Reshaping a minibinder against an RNA 2',3'-cyclic phosphodiesterase

The binder covered a surface of helix, strand edges and loops on an RNA 2',3'-cyclic phosphodiesterase from Oxalobacteraceae, where aromatic side chains lay among charged ones. All structures and binding outcomes here were computed, not measured.

The target sequence was: MKTKESGVRLFYALWPDDATRAALIQLQAPMPGRITPAEDLHLTLVFLGTQPSAALPTLQAVLAALPASMLMLNVDCLGHFSKNGIIWAGMQCAPETLAALRYALLAALAQQNIAINQGARFKPHITLARDSGSDSAAQDMTPIIWRANHIALVQSTTTGSAPRYRLLASRRLEGTS

The starting binder, with 79 residues and three helices, was: QSEEEAFEKFKEFAKMISKAEPLVLERAASIPSEEERTRLLIAANRFLDKAFSEVAKELGGEDGVDDFYFYWYEFFENQ

The predicted pose of the binder on its target:
Amino acid sequence: MKTKESGVRLFYALWPDDATRAALIQLQAPMPGRITPAEDLHLTLVFLGTQPSAALPTLQAVLAALPASMLMLNVDCLGHFSKNGIIWAGMQCAPETLAALRYALLAALAQQNIAINQGARFKPHITLARDSGSDSAAQDMTPIIWRANHIALVQSTTTGSAPRYRLLASRRLEGTS
Amino acid sequence: QSEEEAFEKFKEFAKMISKAEPLVLERAASIPSEEERTRLLIAANRFLDKAFSEVAKELGGEDGVDDFYFYWYEFFENQ
Repeated sequence: MKTKESGVRLFYALWPDDATRAALIQLQAPMPGRITPAEDLHLTLVFLGTQPSAALPTLQAVLAALPASMLMLNVDCLGHFSKNGIIWAGMQCAPETLAALRYALLAALAQQNIAINQGARFKPHITLARDSGSDSAAQDMTPIIWRANHIALVQSTTTGSAPRYRLLASRRLEGTS
Repeated sequence: QSEEEAFEKFKEFAKMISKAEPLVLERAASIPSEEERTRLLIAANRFLDKAFSEVAKELGGEDGVDDFYFYWYEFFENQ
């Protein structure tokens, strides 16, 4: 018997290429806890929460029409949020084009009257591990230069004990425009 | 001030921030120029980030900024 859903849990994210993913996997190797699977590594731009499935065509159209170019991200620091045991990779100096991309996306969603629950400040990061314990902090990393050229609309589902991500749509971001 | 008191004050400030950003987006939507709209949103982001960082530092010290960022990030990501 299938379980009916009243909506779909969605987000927009930058999705890494194979080279970036491989570098992140090497970074994860010594980490404790529940390692983020390679296919799930991403940088979230906007949480949409639960949206009606009827909104999907609009959300895909927003992605397709977004005026955006490829970004150069210097992923150069590790952090640890001890309350939840999260190890994350981040950027000491995230480019302003990344914040601009997120705001262009939020503005496009608002123009389409899509309800957005954004209560937190944007802290761009890639979650590498969860449940890592309290003393996994603060190691140096070799910087990863990520040429971020794919943005995706992603469905998050929980099947059993683990989330699963399904890319519903993706779009290649070109160089300069 | 106690750690609990600081956290409660930060929660009230975070609620104010969560109300301000949608208003900025709503006003930006009335700007027809994409370039001008983007410049406004970047400037608004700088202002809100500075306010957030200053309040977080005042309430939780230099280490508090990351703790308060990730407190709210995990709350909304797990909604």

Each candidate was made from the current lead, initially this starting design, and compared with it.

The first candidate combined Glu21Val, Phe70Tyr and Phe76His. Binder Glu21 had formed salt bridges with target Arg102 and Arg121 and a hydrogen bond with Tyr103. Phe70 had touched target Phe81, Trp88, Lys123 and His125, and Phe76 the target's Asn117, Gly119 and Ala120. Per the model, the changes probably left affinity unaltered, and they were not kept. The binder shifted, placing Val21 against target Ala120, Tyr70 in a hydrogen bond with Asn84, and His76 against Phe47. Gains may have offset losses.

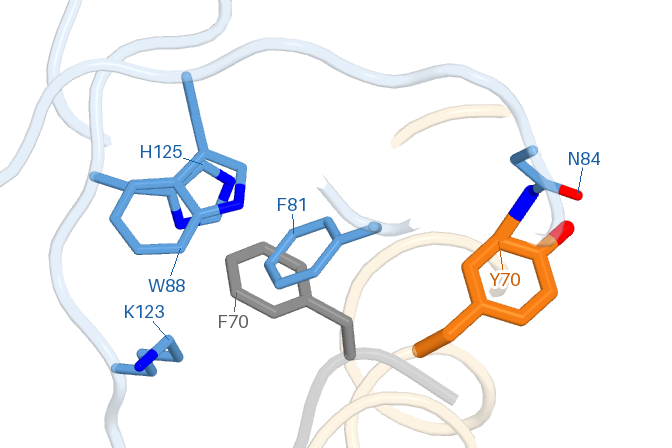
Phe70Tyr, old side chain gray and new orange, with target Phe81, Asn84, Trp88, Lys123 and His125 in blue. These views use one predicted model apiece and draw its polar contacts as dashes; some don't hold up in repeat predictions, and the text doesn't count them.

Tyr73Val replaced a ring in the binder's third helix that had rested on target His125. The variant was predicted to bind less avidly than the current lead. It yielded no reliable bound structure. Valine, short and less suited to helices, probably could not reach the histidine.

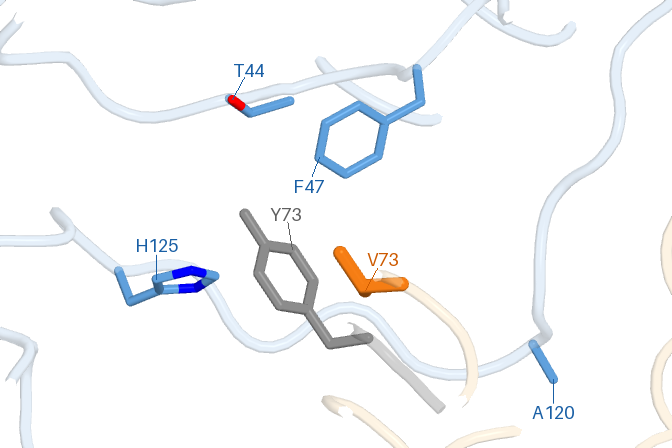
Tyr73Val with target Thr44, Phe47, Ala120 and His125.

Phe70Asp put a small acid in place of the ring that lay against target Phe81, Trp88, Lys123 and His125. This binder was predicted to bind more strongly and became the current lead. In a shifted pose, Asp70 still touched target Phe81 and hydrogen-bonded to Asn84 and the backbone of Ser82, Lys83 and Asn84. A carboxylate can accept bonds from several backbone amides at once, which plausibly suited this loop better than either ring had.

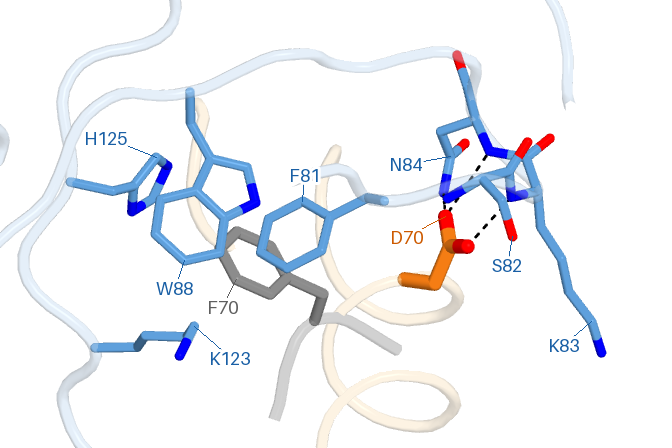
Phe70Asp with target Phe81, Ser82, Lys83, Asn84 and His125.

Asn45Ser shortened a residue in the binder's second helix that had both hydrogen-bonded to and leaned on target Tyr103. Compared with the current lead, it produced far looser predicted binding. The model could not place the binder with confidence. Serine can form hydrogen bonds, but probably lacked the reach to serve the tyrosine in both ways.

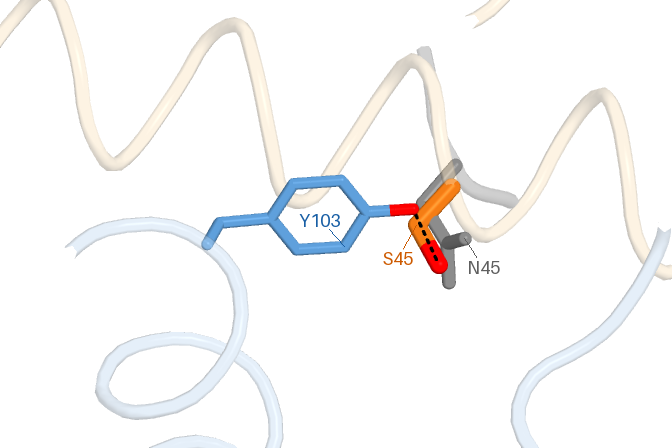
Asn45Ser with target Tyr103.

The next candidate joined Asn45Ser with Arg46Tyr and Tyr69Phe. Besides Asn45's hold on target Tyr103, this affected Arg46's salt bridge to target Glu96 and Tyr69's contacts with target Phe81, Arg121 and Lys123. Per the model, the trio probably lowered affinity greatly. Again no dependable pose emerged. Since Asn45Ser alone had caused a large loss, the other two changes could not be judged.

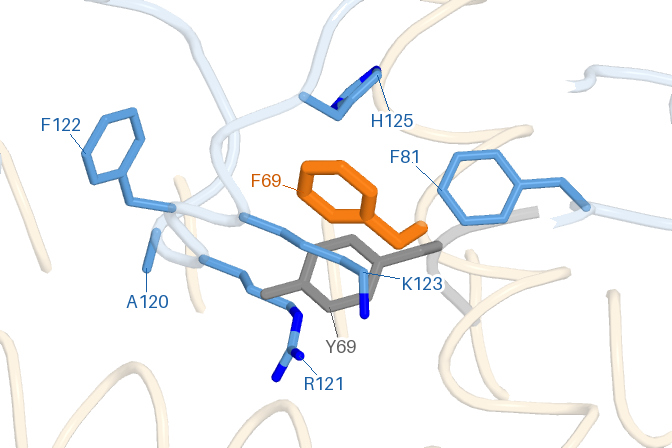
Tyr69Phe with target Phe81, Arg121, Phe122, Lys123 and His125.

Leu41Ile altered another second-helix residue lying against target Tyr103. The variant was expected to bind less avidly than the current lead, and its position on the target was uncertain. Isoleucine matches leucine in size but branches nearer the backbone, so shape probably mattered beside this ring.

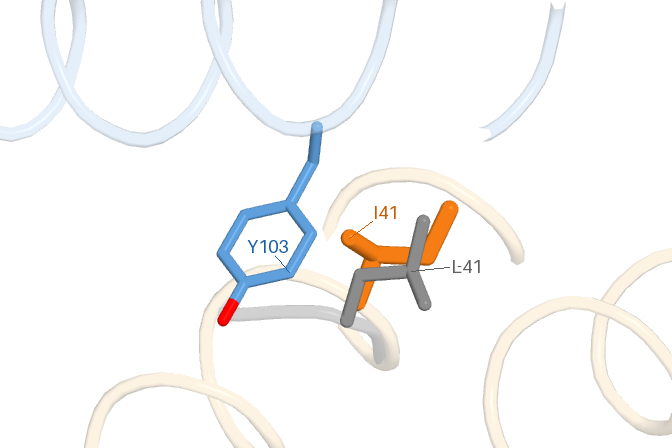
Leu41Ile, laid onto the earlier design's pose, with target Tyr103.

Ser18Ala, Pro22Asn and Phe52Tyr came together. Binder Ser18 had touched target Gly119, Phe52 had lain against target Arg121, and Pro22 had no lasting contact. This binder was predicted to bind far more strongly, and all three changes were carried forward. Ala18 now touched target Gln118, Tyr52 stayed on Arg121, and Asn22 had no steady partner. Elsewhere, binder Glu3 gained a salt bridge to target Lys83. Removing a proline and adding an alanine may have steadied the first helix, though no single change could be credited.

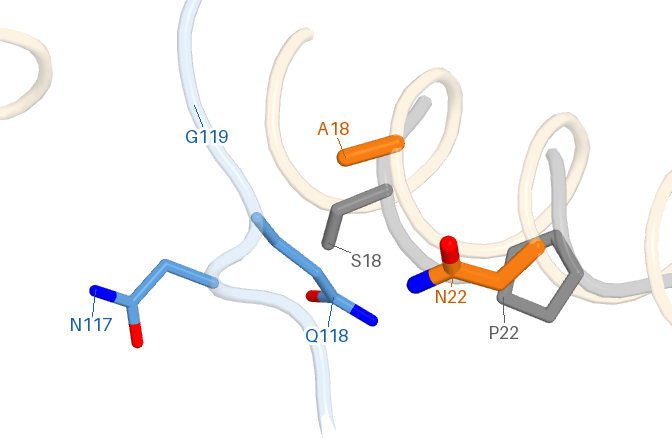
Ser18Ala and Pro22Asn with target Asn117, Gln118 and Gly119.

Glu3His replaced the first-helix acid paired with target Lys83. Compared with the current lead, it produced equivalent predicted binding and was not adopted. His3 made no steady contact, but binder Glu74 paired with the lysine, perhaps making up the loss.

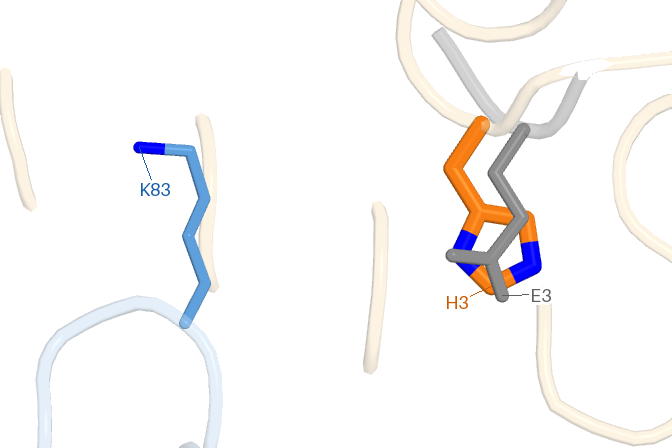
Glu3His with target Lys83.

Ile42Val trimmed a second-helix side chain that had touched target Ala99 and Ala100. Per the model, it probably did not alter affinity, so isoleucine stayed. Val42 touched only Ala100, suggesting that the contact with Ala99 contributed little.

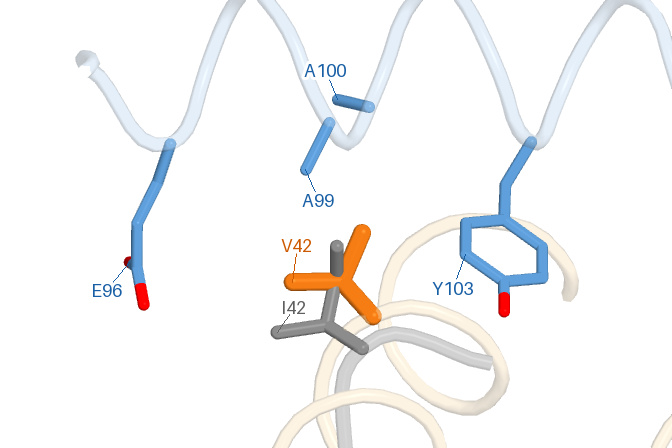
Ile42Val with target Glu96, Ala99, Ala100 and Tyr103.

Another candidate carried Glu21Arg, Arg46Lys and Leu48Phe. Binder Glu21 had bonded to target Tyr103 and Arg121, Arg46 had paired with target Glu96, and Leu48 had flanked target Arg121. The variant was predicted to bind far less avidly than the current lead. No credible complex emerged. Valine at position 21 had been tolerated among other changes, so repulsion between Arg21 and the target's arginines, or crowding by Phe48, seemed likelier than loss of the acid alone. Neither was tested separately.

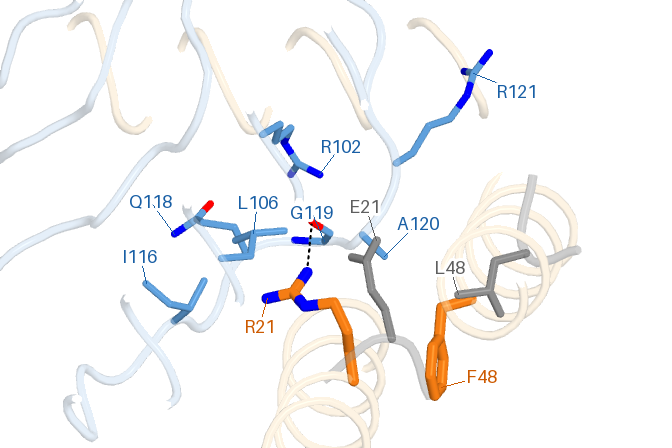
Glu21Arg and Leu48Phe with target Arg102, Leu106, Ala120 and Arg121.

Lys19Glu reversed a charge in the binder's first helix, at a position with no regular target contact. This binder was predicted to bind about as strongly as the current lead and was set aside. Glu19 also found no partner, which probably explained the indifference to charge.

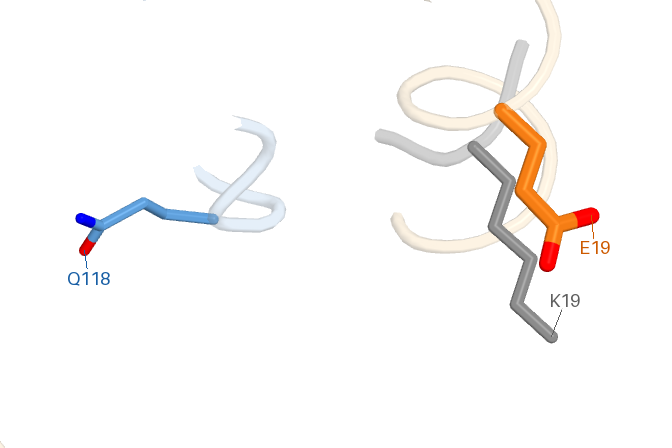
Lys19Glu with target Gln118.

Gly64Asn added a side chain in the binder's third helix, where glycine had made no steady contact. Compared with the current lead, it produced tighter predicted binding and took its place. Asn64 had no steady contact either, but binder Ile17 gained one with target Arg121, and Ala18 with Gly119 and Ala120, while Glu3's salt bridge was among the contacts lost. The effect was presumably indirect, perhaps through reduced backbone flexibility.

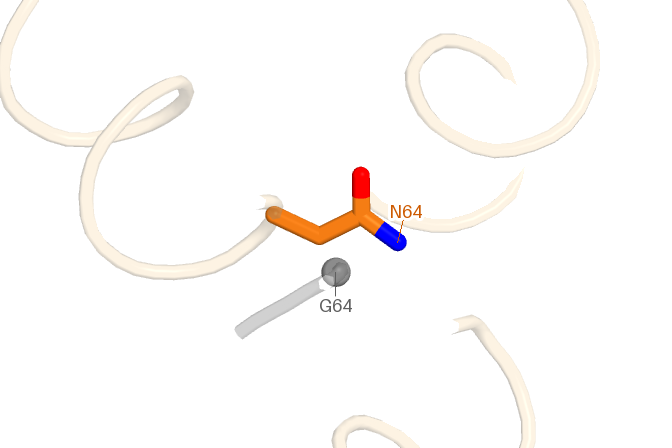
Gly64Asn, with no target residue near enough to be drawn.

Phe76Asp replaced a ring near the binder's C-terminus that by now rested on target Phe47. Per the model, it probably lowered affinity. Asp76 only grazed target Arg9, and binder Ala18 and Leu25 lost contacts with target Ala120 and Ala107, respectively. Histidine here had reached Phe47 in the first candidate, so the site seemed to prefer a ring.

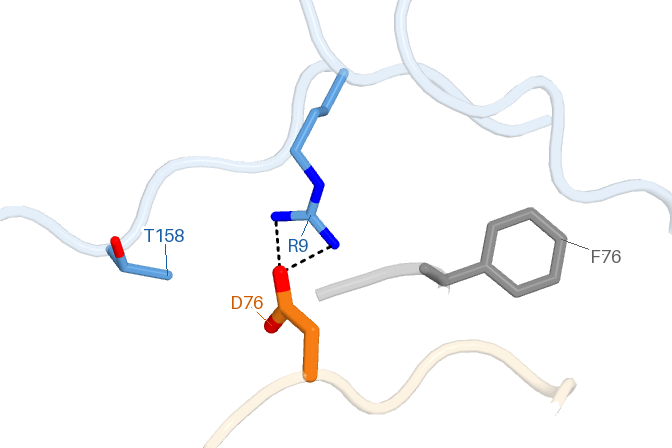
Phe76Asp, the old binder laid onto the new pose, with target Arg9 and Thr158.

Phe76Asp was then combined with Ser30Gly and Phe47Ile. Binder Phe76 had touched target Phe47, whereas the binder's own Ser30 and Phe47 had no steady target contact. The variant was expected to bind less avidly than the current lead. Asp76 made a backbone hydrogen bond to target Arg9, and the other two positions remained unengaged. The missing ring could again have accounted for the loss.

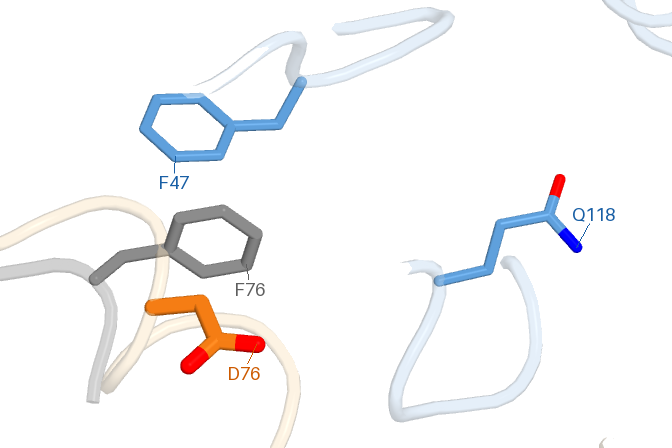
Phe76Asp with target Phe47 and Gln118.

Glu34Leu changed a second-helix acid that had touched target Pro67. This binder was predicted to bind more weakly than the current lead. Leu34 still touched the proline, and the contacts did not explain the decline.

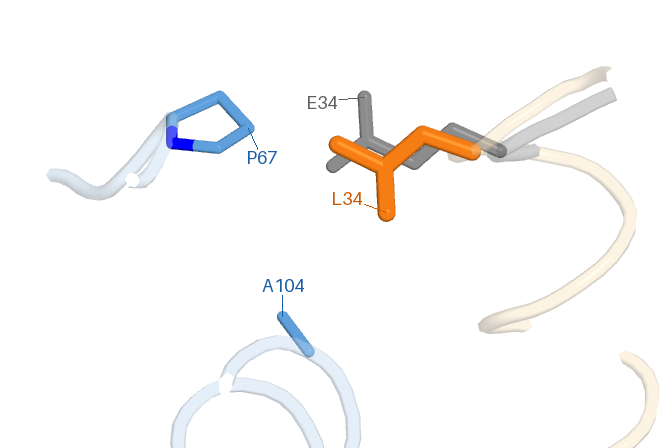
Glu34Leu with target Pro67 and Ala104.

Tyr52Trp enlarged the binder ring lying against target Arg121. Compared with the current lead, it produced far looser predicted binding. Trp52 still met the arginine, but the binder shifted, and its Ile17 and Ala18 lost their contacts with the target loop from Gly119 to Arg121. Where phenylalanine and tyrosine had fitted, the double ring was probably too bulky.

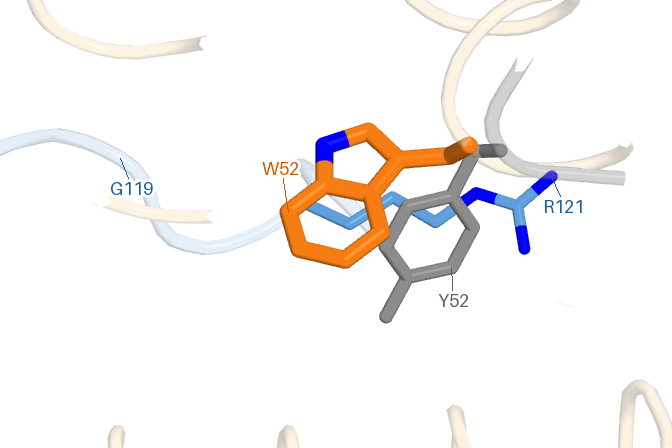
Tyr52Trp with target Gly119 and Arg121.

The best design overall carried Ser18Ala, Pro22Asn, Phe52Tyr, Gly64Asn and Phe70Asp. It had a confidently modelled interface and was predicted to bind far more strongly than the starting design.

Its sequence was: QSEEEAFEKFKEFAKMIAKAENLVLERAASIPSEEERTRLLIAANRFLDKAYSEVAKELGGEDNVDDFYDYWYEFFENQ

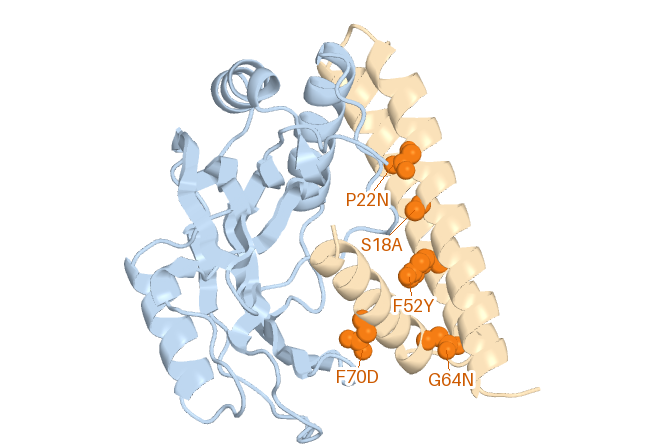
The final complex, with the target pale blue, the binder pale orange and the side chains that differ from the start as orange spheres.

The predictions favored a binder built around target Tyr103, Arg121 and the loop from Ser82 to Asn84. Tyr103 was best served by a leucine at binder position 41 and a hydrogen-bonding asparagine at 45. Arg121 sat between the binder's acids, Glu21 and Asp49, and its Ile17, Leu48 and a single ring at 52. The loop favored an aspartate at binder position 70, able to bond to its backbone. Rings at binder positions 73 and 76 suited target His125 and Phe47, and the favored scaffold had shed Pro22 and Gly64.

The predictions disfavored shortening binder residues 45 or 73, isoleucine at 41, leucine at 34, tryptophan at 52 and aspartate at 76. Less certainly, they argued against added positive charge or bulk beside target Arg121. Binder positions 3, 19 and 42 tolerated the substitutions tried.